# Recognition of Halomonas BamD by a minibinder

The target was the outer membrane protein assembly factor BamD from Halomonas.

Target sequence: MEPAFEARGVDDVEPALEALIAETREGGEWGSHTGAYEAAFDAIDGALQTVDTDLLGDVRFQSRVQLALLRQAMAEYDEAIGEDGEFVNVLEYQDSFGFVQTAKELLEQHADLYDDETRETLLDAYDQTLTAWPSAVAPETPVMTPGELSASLFQLEATLGEY

Starting binder sequence: QSPTLRLLILRLALNAAKKFPPFKKVIENVDEDDDPAEIIAAAAEAADDDDDDRREVLVSLPRGLKKAFKIVSDAVEDVINQ

Computed backbone of the complex, before any changes:
Amino acid sequence: MEPAFEARGVDDVEPALEALIAETREGGEWGSHTGAYEAAFDAIDGALQTVDTDLLGDVRFQSRVQLALLRQAMAEYDEAIGEDGEFVNVLEYQDSFGFVQTAKELLEQHADLYDDETRETLLDAYDQTLTAWPSAVAPETPVMTPGELSASLFQLEATLGEY
Amino acid sequence: QSPTLRLLILRLALNAAKKFPPFKKVIENVDEDDDPAEIIAAAAEAADDDDDDRREVLVSLPRGLKKAFKIVSDAVEDVINQ
Repeated sequence: MEPAFEARGVDDVEPALEALIAETREGGEWGSHTGAYEAAFDAIDGALQTVDTDLLGDVRFQSRVQLALLRQAMAEYDEAIGEDGEFVNVLEYQDSFGFVQTAKELLEQHADLYDDETRETLLDAYDQTLTAWPSAVAPETPVMTPGELSASLFQLEATLGEY
Repeated sequence: QSPTLRLLILRLALNAAKKFPPFKKVIENVDEDDDPAEIIAAAAEAADDDDDDRREVLVSLPRGLKKAFKIVSDAVEDVINQ
């Protein structure tokens, strides 16, 4: 069997996730979807069963996850603000906030993987970037434009990308 | 198998959902041994009693799970292939 991790996992996980997405889109009570959630997590567990647990303690893995979250946040934020510089989608504002918060939380949980100088640089940059979201409720006027957010994220991305 | 990778995927999925404030408390109390389906049910129950909010979480969380798995699987591939 030649496949990498991705090939072995995708065959079972994607159909389970699509089935879950399809049935929850039709509605119903949470209890009616328990089976589909269990099937999705069973598939995810199966895909991950060969992955070494030491990977979570790998600074490269942690930095890659943080990078992916930040890139998603930038994409969502860009969609949240219209041509006039005002919010046109508060849900995308909330998603971008959640992605950056999660990335910072991962750094904090795995702070011992980074040397002191790098850790301090990242935490400062996260705190600066998080000023774009003063709360979970979108402010009347954006604190940052998409360009300003992109510039703020650059230090995080450059530092995380060295791994 | 590591339950912490499953937990990471679950945390990413919950944060990708659009009702972040109700999920923050659930995420903070997650145990490595907790059943993901029960955690998701608790998050849904913690969402406001508003039918629209409950429906939004119901639809958003599976999409978040798909995004979360892709993020983690891509990171695994990237590290393994180095």

All structures and binding effects described here came from computation, and none was measured.

## The Trp30 face and neighboring surfaces

The first candidate carried Arg6Lys, Ile40Thr and Lys66Gln. In the starting binder, Arg6 touched the target's Phe41 and formed a salt bridge with Asp45, Ile40 lay against the target's Trp30, Tyr37 and Phe41, and Lys66 crossed the target's Leu17 and Ile21 to pair with Glu18. Assessed against the starting design, its predicted binding was judged far worse. No reliable pose emerged. A smaller, more polar residue on the aromatic patch and the loss of the Lys66 charge were both plausible causes.

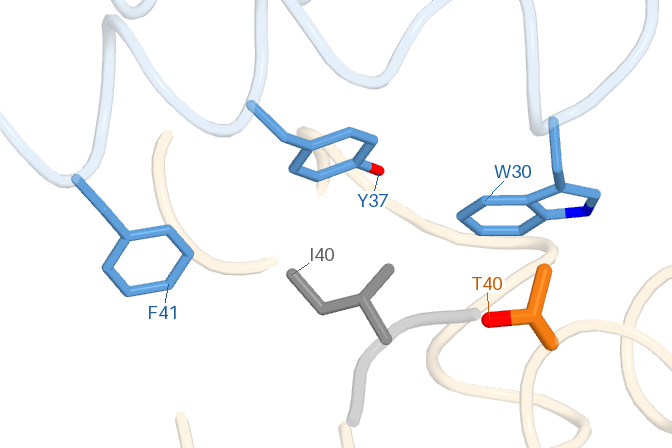
Ile40Thr laid onto the earlier pose, with the old side chain gray, the new one orange and the target's Trp30, Tyr37 and Phe41 blue. Throughout, dashed lines are the polar contacts of just the one model drawn; the description keeps to bonds found in a majority of the models.

Pro21Thr and Ala75Asn came next. Pro21 had no lasting target contact, while Ala75 rested on the target's Phe61. The pair was predicted to hurt binding severely. The binder could not be placed with confidence, perhaps because a larger, polar amide fitted poorly against the phenyl ring.

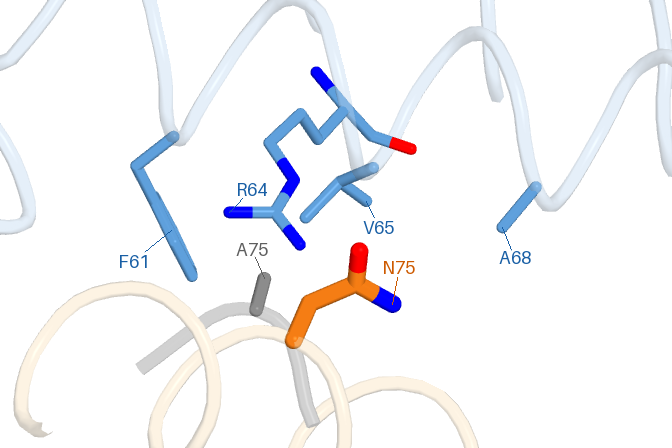
Ala75Asn near the target's Phe61, Arg64, Val65 and Ala68.

Val26Ala and Gly64Gln changed binder positions that had no persistent contact with the target. So mutated, the binder was expected to bind more strongly, and it became the current lead. Ala26 stayed clear of the target, and Gln64 only grazed the target's Asp95 and Phe99. Such light contact explained little, though replacing a flexible glycine may have steadied the binder's fourth helix.

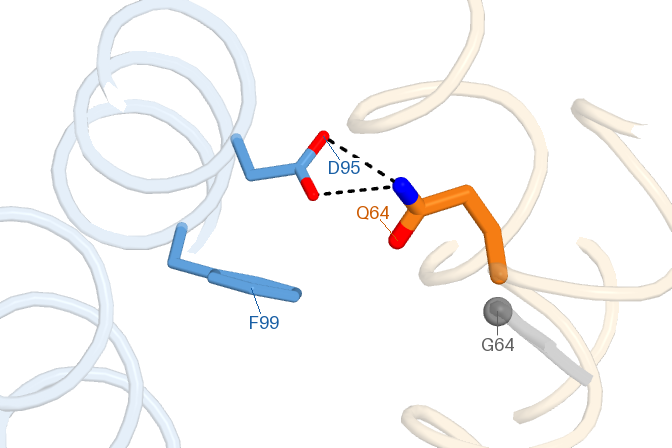
Gly64Gln beside the target's Asp95 and Phe99.

Ile40Glu and Ala41Glu placed adjacent acids in the binder's third helix. In the current lead, Ile40 touched the target's Trp30 and Tyr37, and Ala41 made no regular contact. The predicted binding outlook was strongly negative. No dependable pose was found. Burying a carboxylate against aromatic rings costs it its hydration, and the target's generally acidic character may have added repulsion.

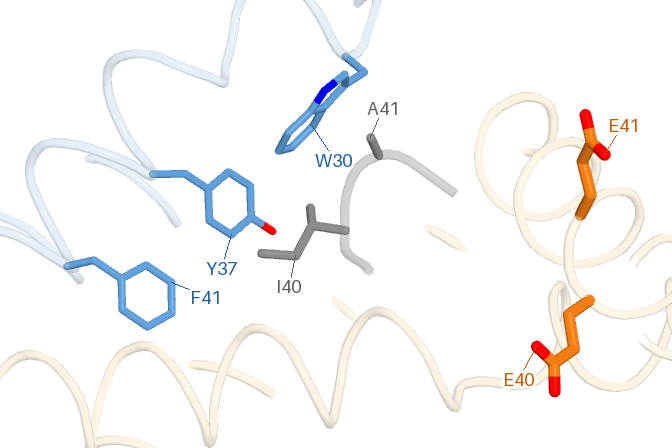
Ile40Glu and Ala41Glu laid onto the earlier pose, near the target's Trp30, Tyr37 and Phe41.

## The hydrophobic groove and its edges

Another candidate combined Ile40Phe, Glu56Lys and Phe69Leu. Ile40 met the target's Trp30 and Tyr37, Glu56 touched the target's Leu91, and Phe69 sat among the target's Val10, Val13, Ile44 and Ala47. Benchmarked against the current lead, it ranked far lower for predicted binding. Phe40 kept the same partners, but Lys56 let go, and Leu69 reached only the target's Phe5 and Val13. Contacts with the target's Phe41 also rearranged. Leucine probably underfilled the pocket that the ring had occupied, although the other mutations could have contributed.

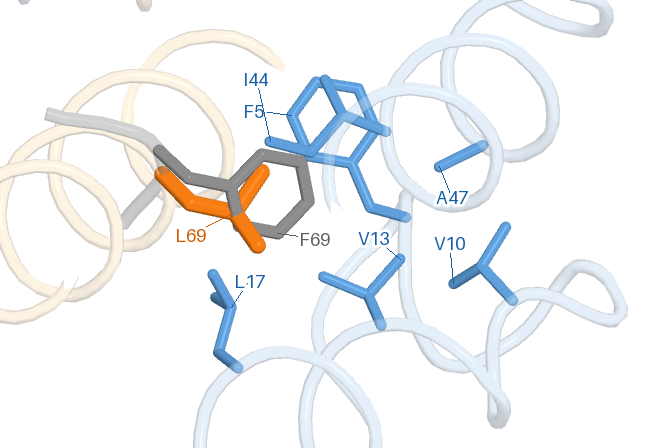
Phe69Leu among the target's Phe5, Val10, Val13, Leu17, Ile44 and Ala47.

Leu5Gln, Arg6Met and Arg63Gly were tried together. Leu5 nestled among the target's Leu48, Val51, Leu56 and Phe61, Arg6 met the target's Phe41 and Asp45, and Arg63 lay near the like charge of the target's Arg25. With these mutations, the modelled complex seemed much more loosely bound. Its geometry was uncertain. Any relief of repulsion was presumably outweighed by an amide in a nonpolar pocket, a missing salt bridge or a glycine within a helix.

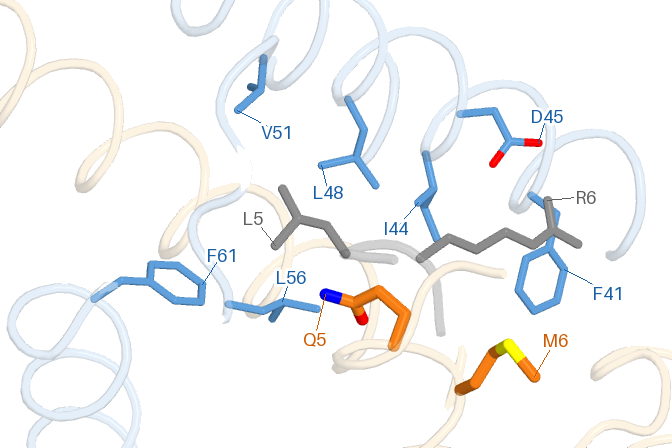
Leu5Gln and Arg6Met laid onto the earlier pose, near the target's Phe41, Asp45, Leu48, Val51, Leu56 and Phe61.

Pro36Ala and Arg54Pro removed one proline and introduced another. Pro36 leaned on the target's Phe41, whereas Arg54 had no steady partner on the target. In comparison with the current lead, computed binding was judged far worse. The pose shifted, and neither new residue kept hold of the target. Proline lacks the backbone hydrogen that a helix needs, so distortion of the fourth helix was one possible cause, and the lost Phe41 contact another.

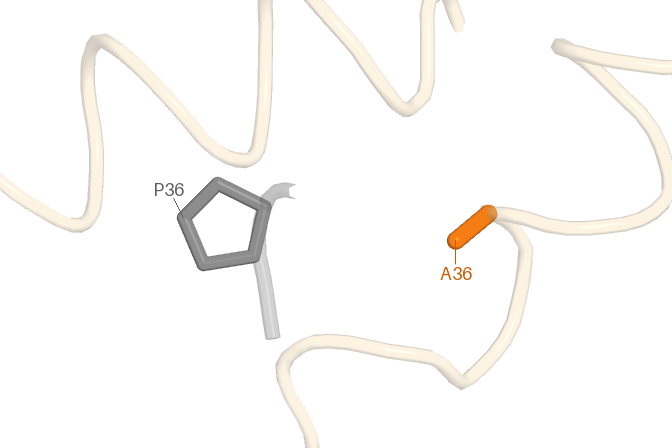
Pro36Ala with the old binder laid onto the new pose, where no target residue is close enough to be drawn.

In the candidate with Glu56Thr, Ser73Thr and Glu77Arg, the original residues touched the target's Leu91, Phe5 and Glu6 respectively, with Glu77 facing a like charge. The set was predicted to leave binding about unchanged, so the current lead stayed. Thr56 lost its contact, Thr73 remained on the target's Phe5, and Arg77 formed a salt bridge with the target's Glu6. That bridge may have been too exposed to water to be worth much, or its benefit may have been offset at position 56.

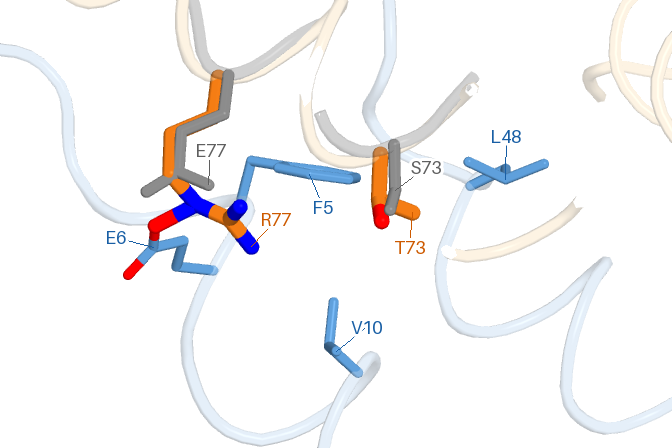
Glu77Arg and Ser73Thr near the target's Phe5, Glu6, Val10 and Leu48.

Ala44Glu, Phe69Leu and Gln82Asp followed. Ala44 sat against the target's Trp30, Phe69 filled the pocket around the target's Val13 and Ile44, and Gln82 brushed the target's Arg60 and Arg64. Altered this way, the binder was expected to bind much less strongly. It had no trustworthy pose. The smaller residue at 69 was again suspect, as was an acid pressed against the tryptophan ring.

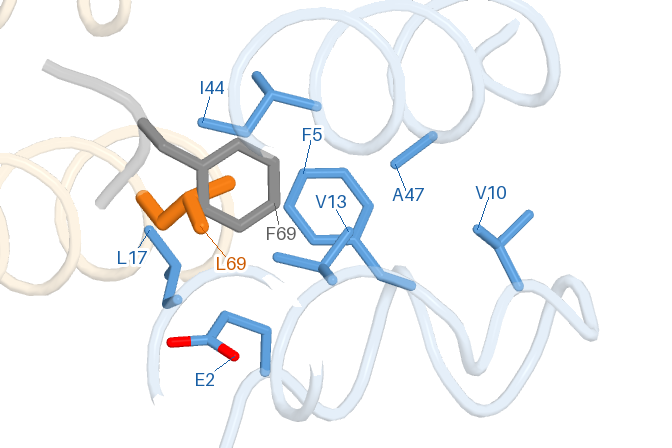
Phe69Leu near the target's Phe5, Val10, Val13, Leu17, Ile44 and Ala47.

Asn15Gln was paired with Phe69Asp. Asn15 touched the target's Thr102, and Phe69 lay against the target's Val10, Val13, Ile44 and Ala47. The computed outlook for binding was sharply negative. No convincing placement was obtained. Aspartate offered a nonpolar pocket less bulk and an unpaired charge, which seemed a likelier cause than the modest lengthening at position 15.

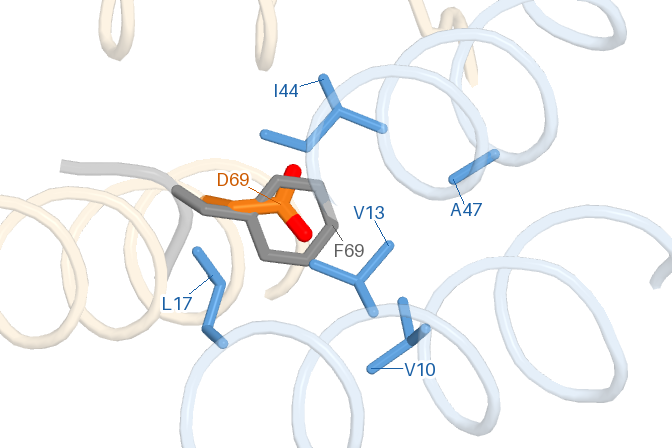
Phe69Asp laid onto the earlier pose, among the target's Val10, Val13, Leu17, Ile44 and Ala47.

Leu5Asp and Leu65Ile each replaced a binder leucine. Leu5 contacted the target's Leu48, Val51, Leu56 and Phe61, and Leu65 met the target's Leu17 and Phe41. Set beside the current lead, this candidate ranked far lower for predicted binding. Ile65 retained its partners, but Asp5 no longer reached Val51 or Phe61. The binder's Arg6 and Val76 also parted from the target's Phe41 and Phe5 respectively, while new contacts appeared at the periphery. As with glutamine, a polar residue at position 5 appeared ill suited to its greasy surroundings.

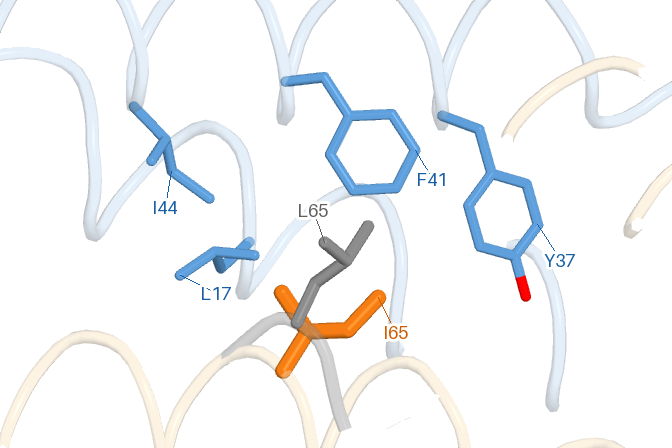
Leu65Ile near the target's Leu17, Tyr37, Phe41 and Ile44.

## The rim around Ile21 and Thr24

Pro3Lys, Leu58Arg and Gln64Asn made up the next candidate. Pro3 had no sustained target contact, Leu58 skimmed the target's Thr24 and Gly28, and Gln64 grazed the target's Asp95 and Phe99. With these mutations, the modelled complex seemed more tightly bound, and the candidate became the current lead. Arg58 stretched along the target's Thr24, Gly27, Trp30 and His33 and hydrogen-bonded to the backbone of Gly28. Lys3 remained free, Asn64 just reached the target's Asp95, and the binder's Val76 lost touch with the target's Val51. Arginine, with a long stem for packing and a tip that donates hydrogen bonds, was the likeliest contributor, though it was never tested alone.

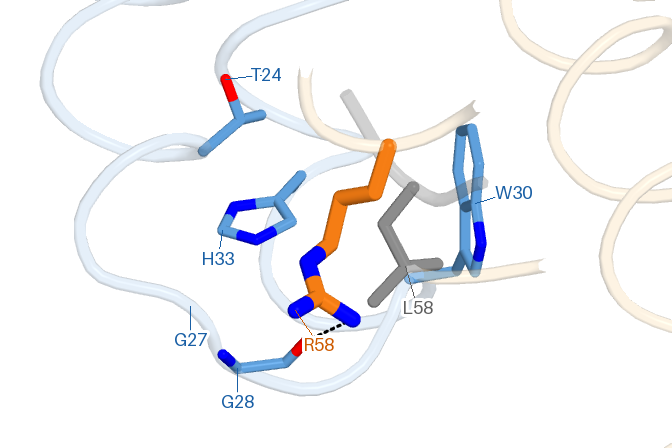
Leu58Arg beside the target's Thr24, Gly27, Gly28, Trp30 and His33.

Arg63Phe and Glu77Phe exchanged charges for aromatic rings. Arg63 now rested on the target's Ile21, and Glu77 still lay against the target's Glu6. Weighed against the current lead, predicted binding was judged far worse. No pose could be trusted, so contacts offered no explanation. These positions may have been too exposed to reward large hydrophobic groups.

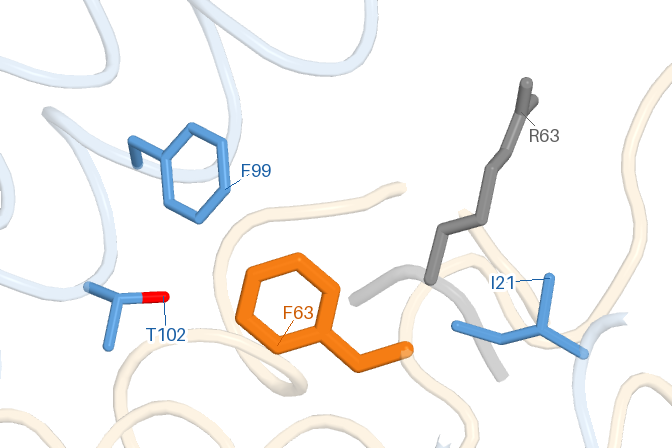
Arg63Phe laid onto the earlier pose, near the target's Ile21, Phe99 and Thr102.

## The Phe61 end and the flanking patches

Phe20Arg was combined with Val79Phe. Phe20 had no regular target contact, while Val79 touched the target's Leu55, Arg60 and Phe61. The pair was predicted to make little difference to binding and was not carried forward. Arg20 stayed free, and Phe79 added the target's Asp58 to the former partners. Elsewhere, gains and losses seemed to balance: the binder's Arg11, for example, replaced Lys18 in a salt bridge with the target's Glu105.

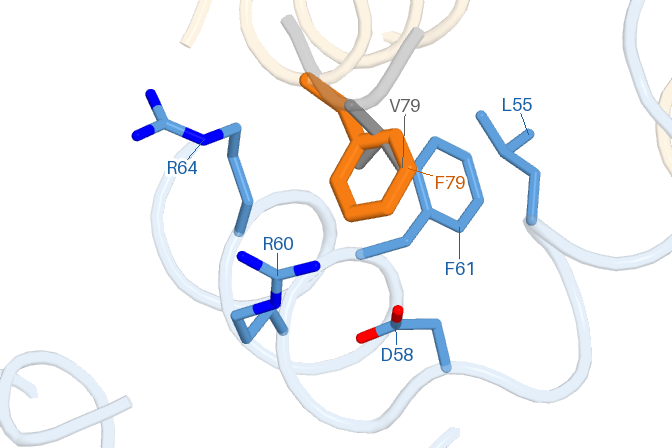
Val79Phe near the target's Leu55, Asp58, Arg60, Phe61 and Arg64.

Val79Phe then appeared with Ile40Glu. Val79 lay on the target's Leu55, Arg60 and Phe61, and Ile40 on the target's Trp30, Tyr37 and Phe41. With both changes, the binder was expected to bind much more weakly. Its placement was unresolved. Since Phe79 had been tolerated once, suspicion fell chiefly on the acid in the aromatic patch.

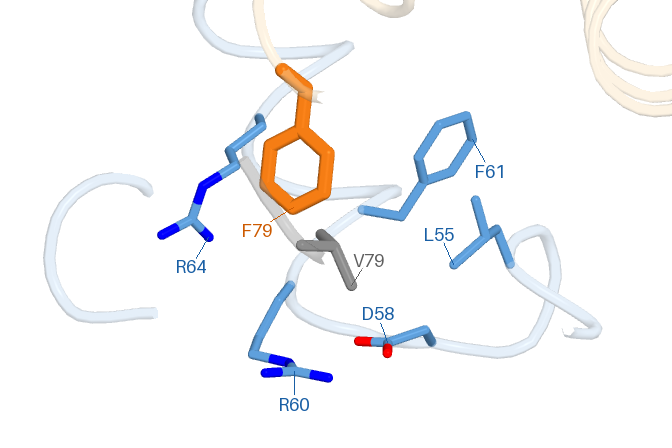
Val79Phe laid onto the earlier pose, near the target's Leu55, Asp58, Arg60 and Phe61.

Arg11Gln and Ala16Val altered the binder's first helix. Arg11 had no steady target contact, and Ala16 lightly met the target's Asp95. The predicted binding outlook was negative. Gln11 brushed the target's Glu105, Leu106 and Gln109, and Val16 pressed on Asp95, but the hydrogen bond from the binder's Asn15 to the target's Thr102 disappeared. The branched valine may have nudged the helix aside, and losing a positive charge near an acidic surface may also have mattered.

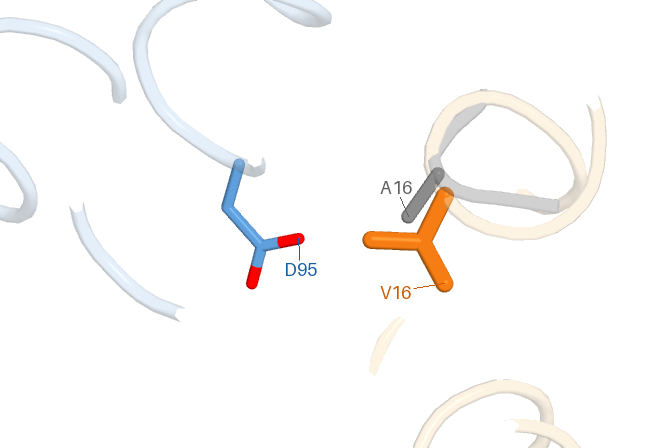
Ala16Val beside the target's Asp95.

Asn64Gln restored an earlier residue and came with Val79Phe. Asn64 grazed the target's Asp95, and Val79 met the target's Leu55, Arg60 and Phe61. Measured against the current lead in the model, the candidate ranked far lower for predicted binding. It yielded no reliable pose. Each mutation had been accommodated in another setting, and the contacts did not explain the result, which cast doubt on how safe Phe79 was.

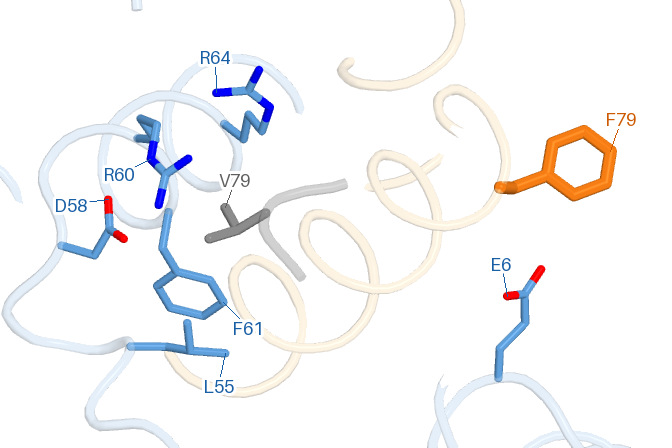
Val79Phe laid onto the earlier pose, near the target's Leu55, Asp58, Arg60, Phe61 and Arg64.

Ile40Glu was also tried with Val57Ala and Glu77Val. Ile40 covered the target's Trp30, Tyr37 and Phe41, Val57 shared the contact with Trp30, and Glu77 adjoined the target's Glu6. With this set, the modelled complex seemed far more loosely bound. No settled pose resulted. Charging one partner of Trp30 and shrinking another probably cost more than removing the like charge could repay.

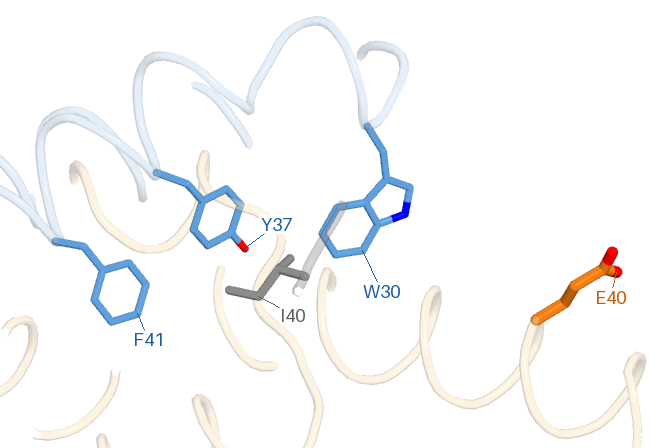
Ile40Glu laid onto the earlier pose, against the target's Trp30, Tyr37 and Phe41.

## What the target wants from a binder

The best design overall differed from the start by Pro3Lys, Val26Ala, Leu58Arg and Gly64Asn. It ranked above the starting binder for predicted binding, and its interface was modelled with confidence.

Final binder sequence: QSKTLRLLILRLALNAAKKFPPFKKAIENVDEDDDPAEIIAAAAEAADDDDDDRREVRVSLPRNLKKAFKIVSDAVEDVINQ

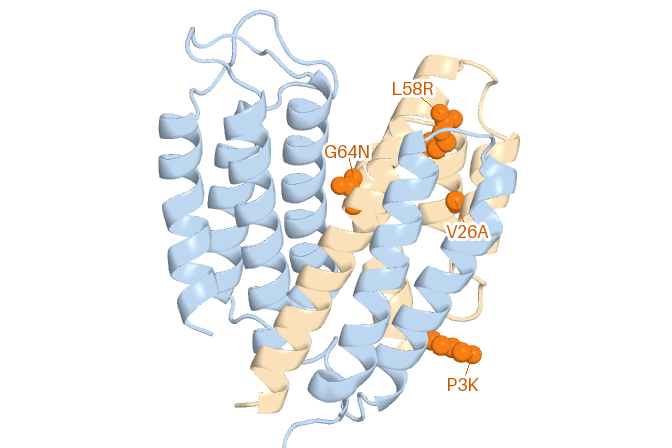
The whole final complex, with the target pale blue, the binder pale orange and the side chains that differ from the start as orange spheres.

The predictions favored keeping the binder's hydrophobic anchors: leucine at 5 for the target's Leu48, Val51, Leu56 and Phe61, isoleucine at 40 for the target's Trp30, Tyr37 and Phe41, and phenylalanine at 69 for the pocket around the target's Val13 and Ile44. Leu65 lay between the anchors at 40 and 69, while small alanines at 44 and 75 fitted against the target's Trp30 and Phe61.

Around this core, the favored design used long basic side chains. The binder's Arg6 paired with the target's Asp45, Lys66 with the target's Glu14 and Glu18, and Arg58 lay along the target's Trp30 while bonding to the Gly28 backbone. An amide at 15 hydrogen-bonded to the target's Thr102, and position 64 carried an amide in both improved leads.

The predictions disfavored candidates with polar or acidic residues at the anchors, a smaller residue at 69, proline at 54, or aromatic rings at 63 and 77. An extra salt bridge or a larger contact did not by itself promise a gain. Because every candidate carried several mutations, these preferences for individual positions remained inferences.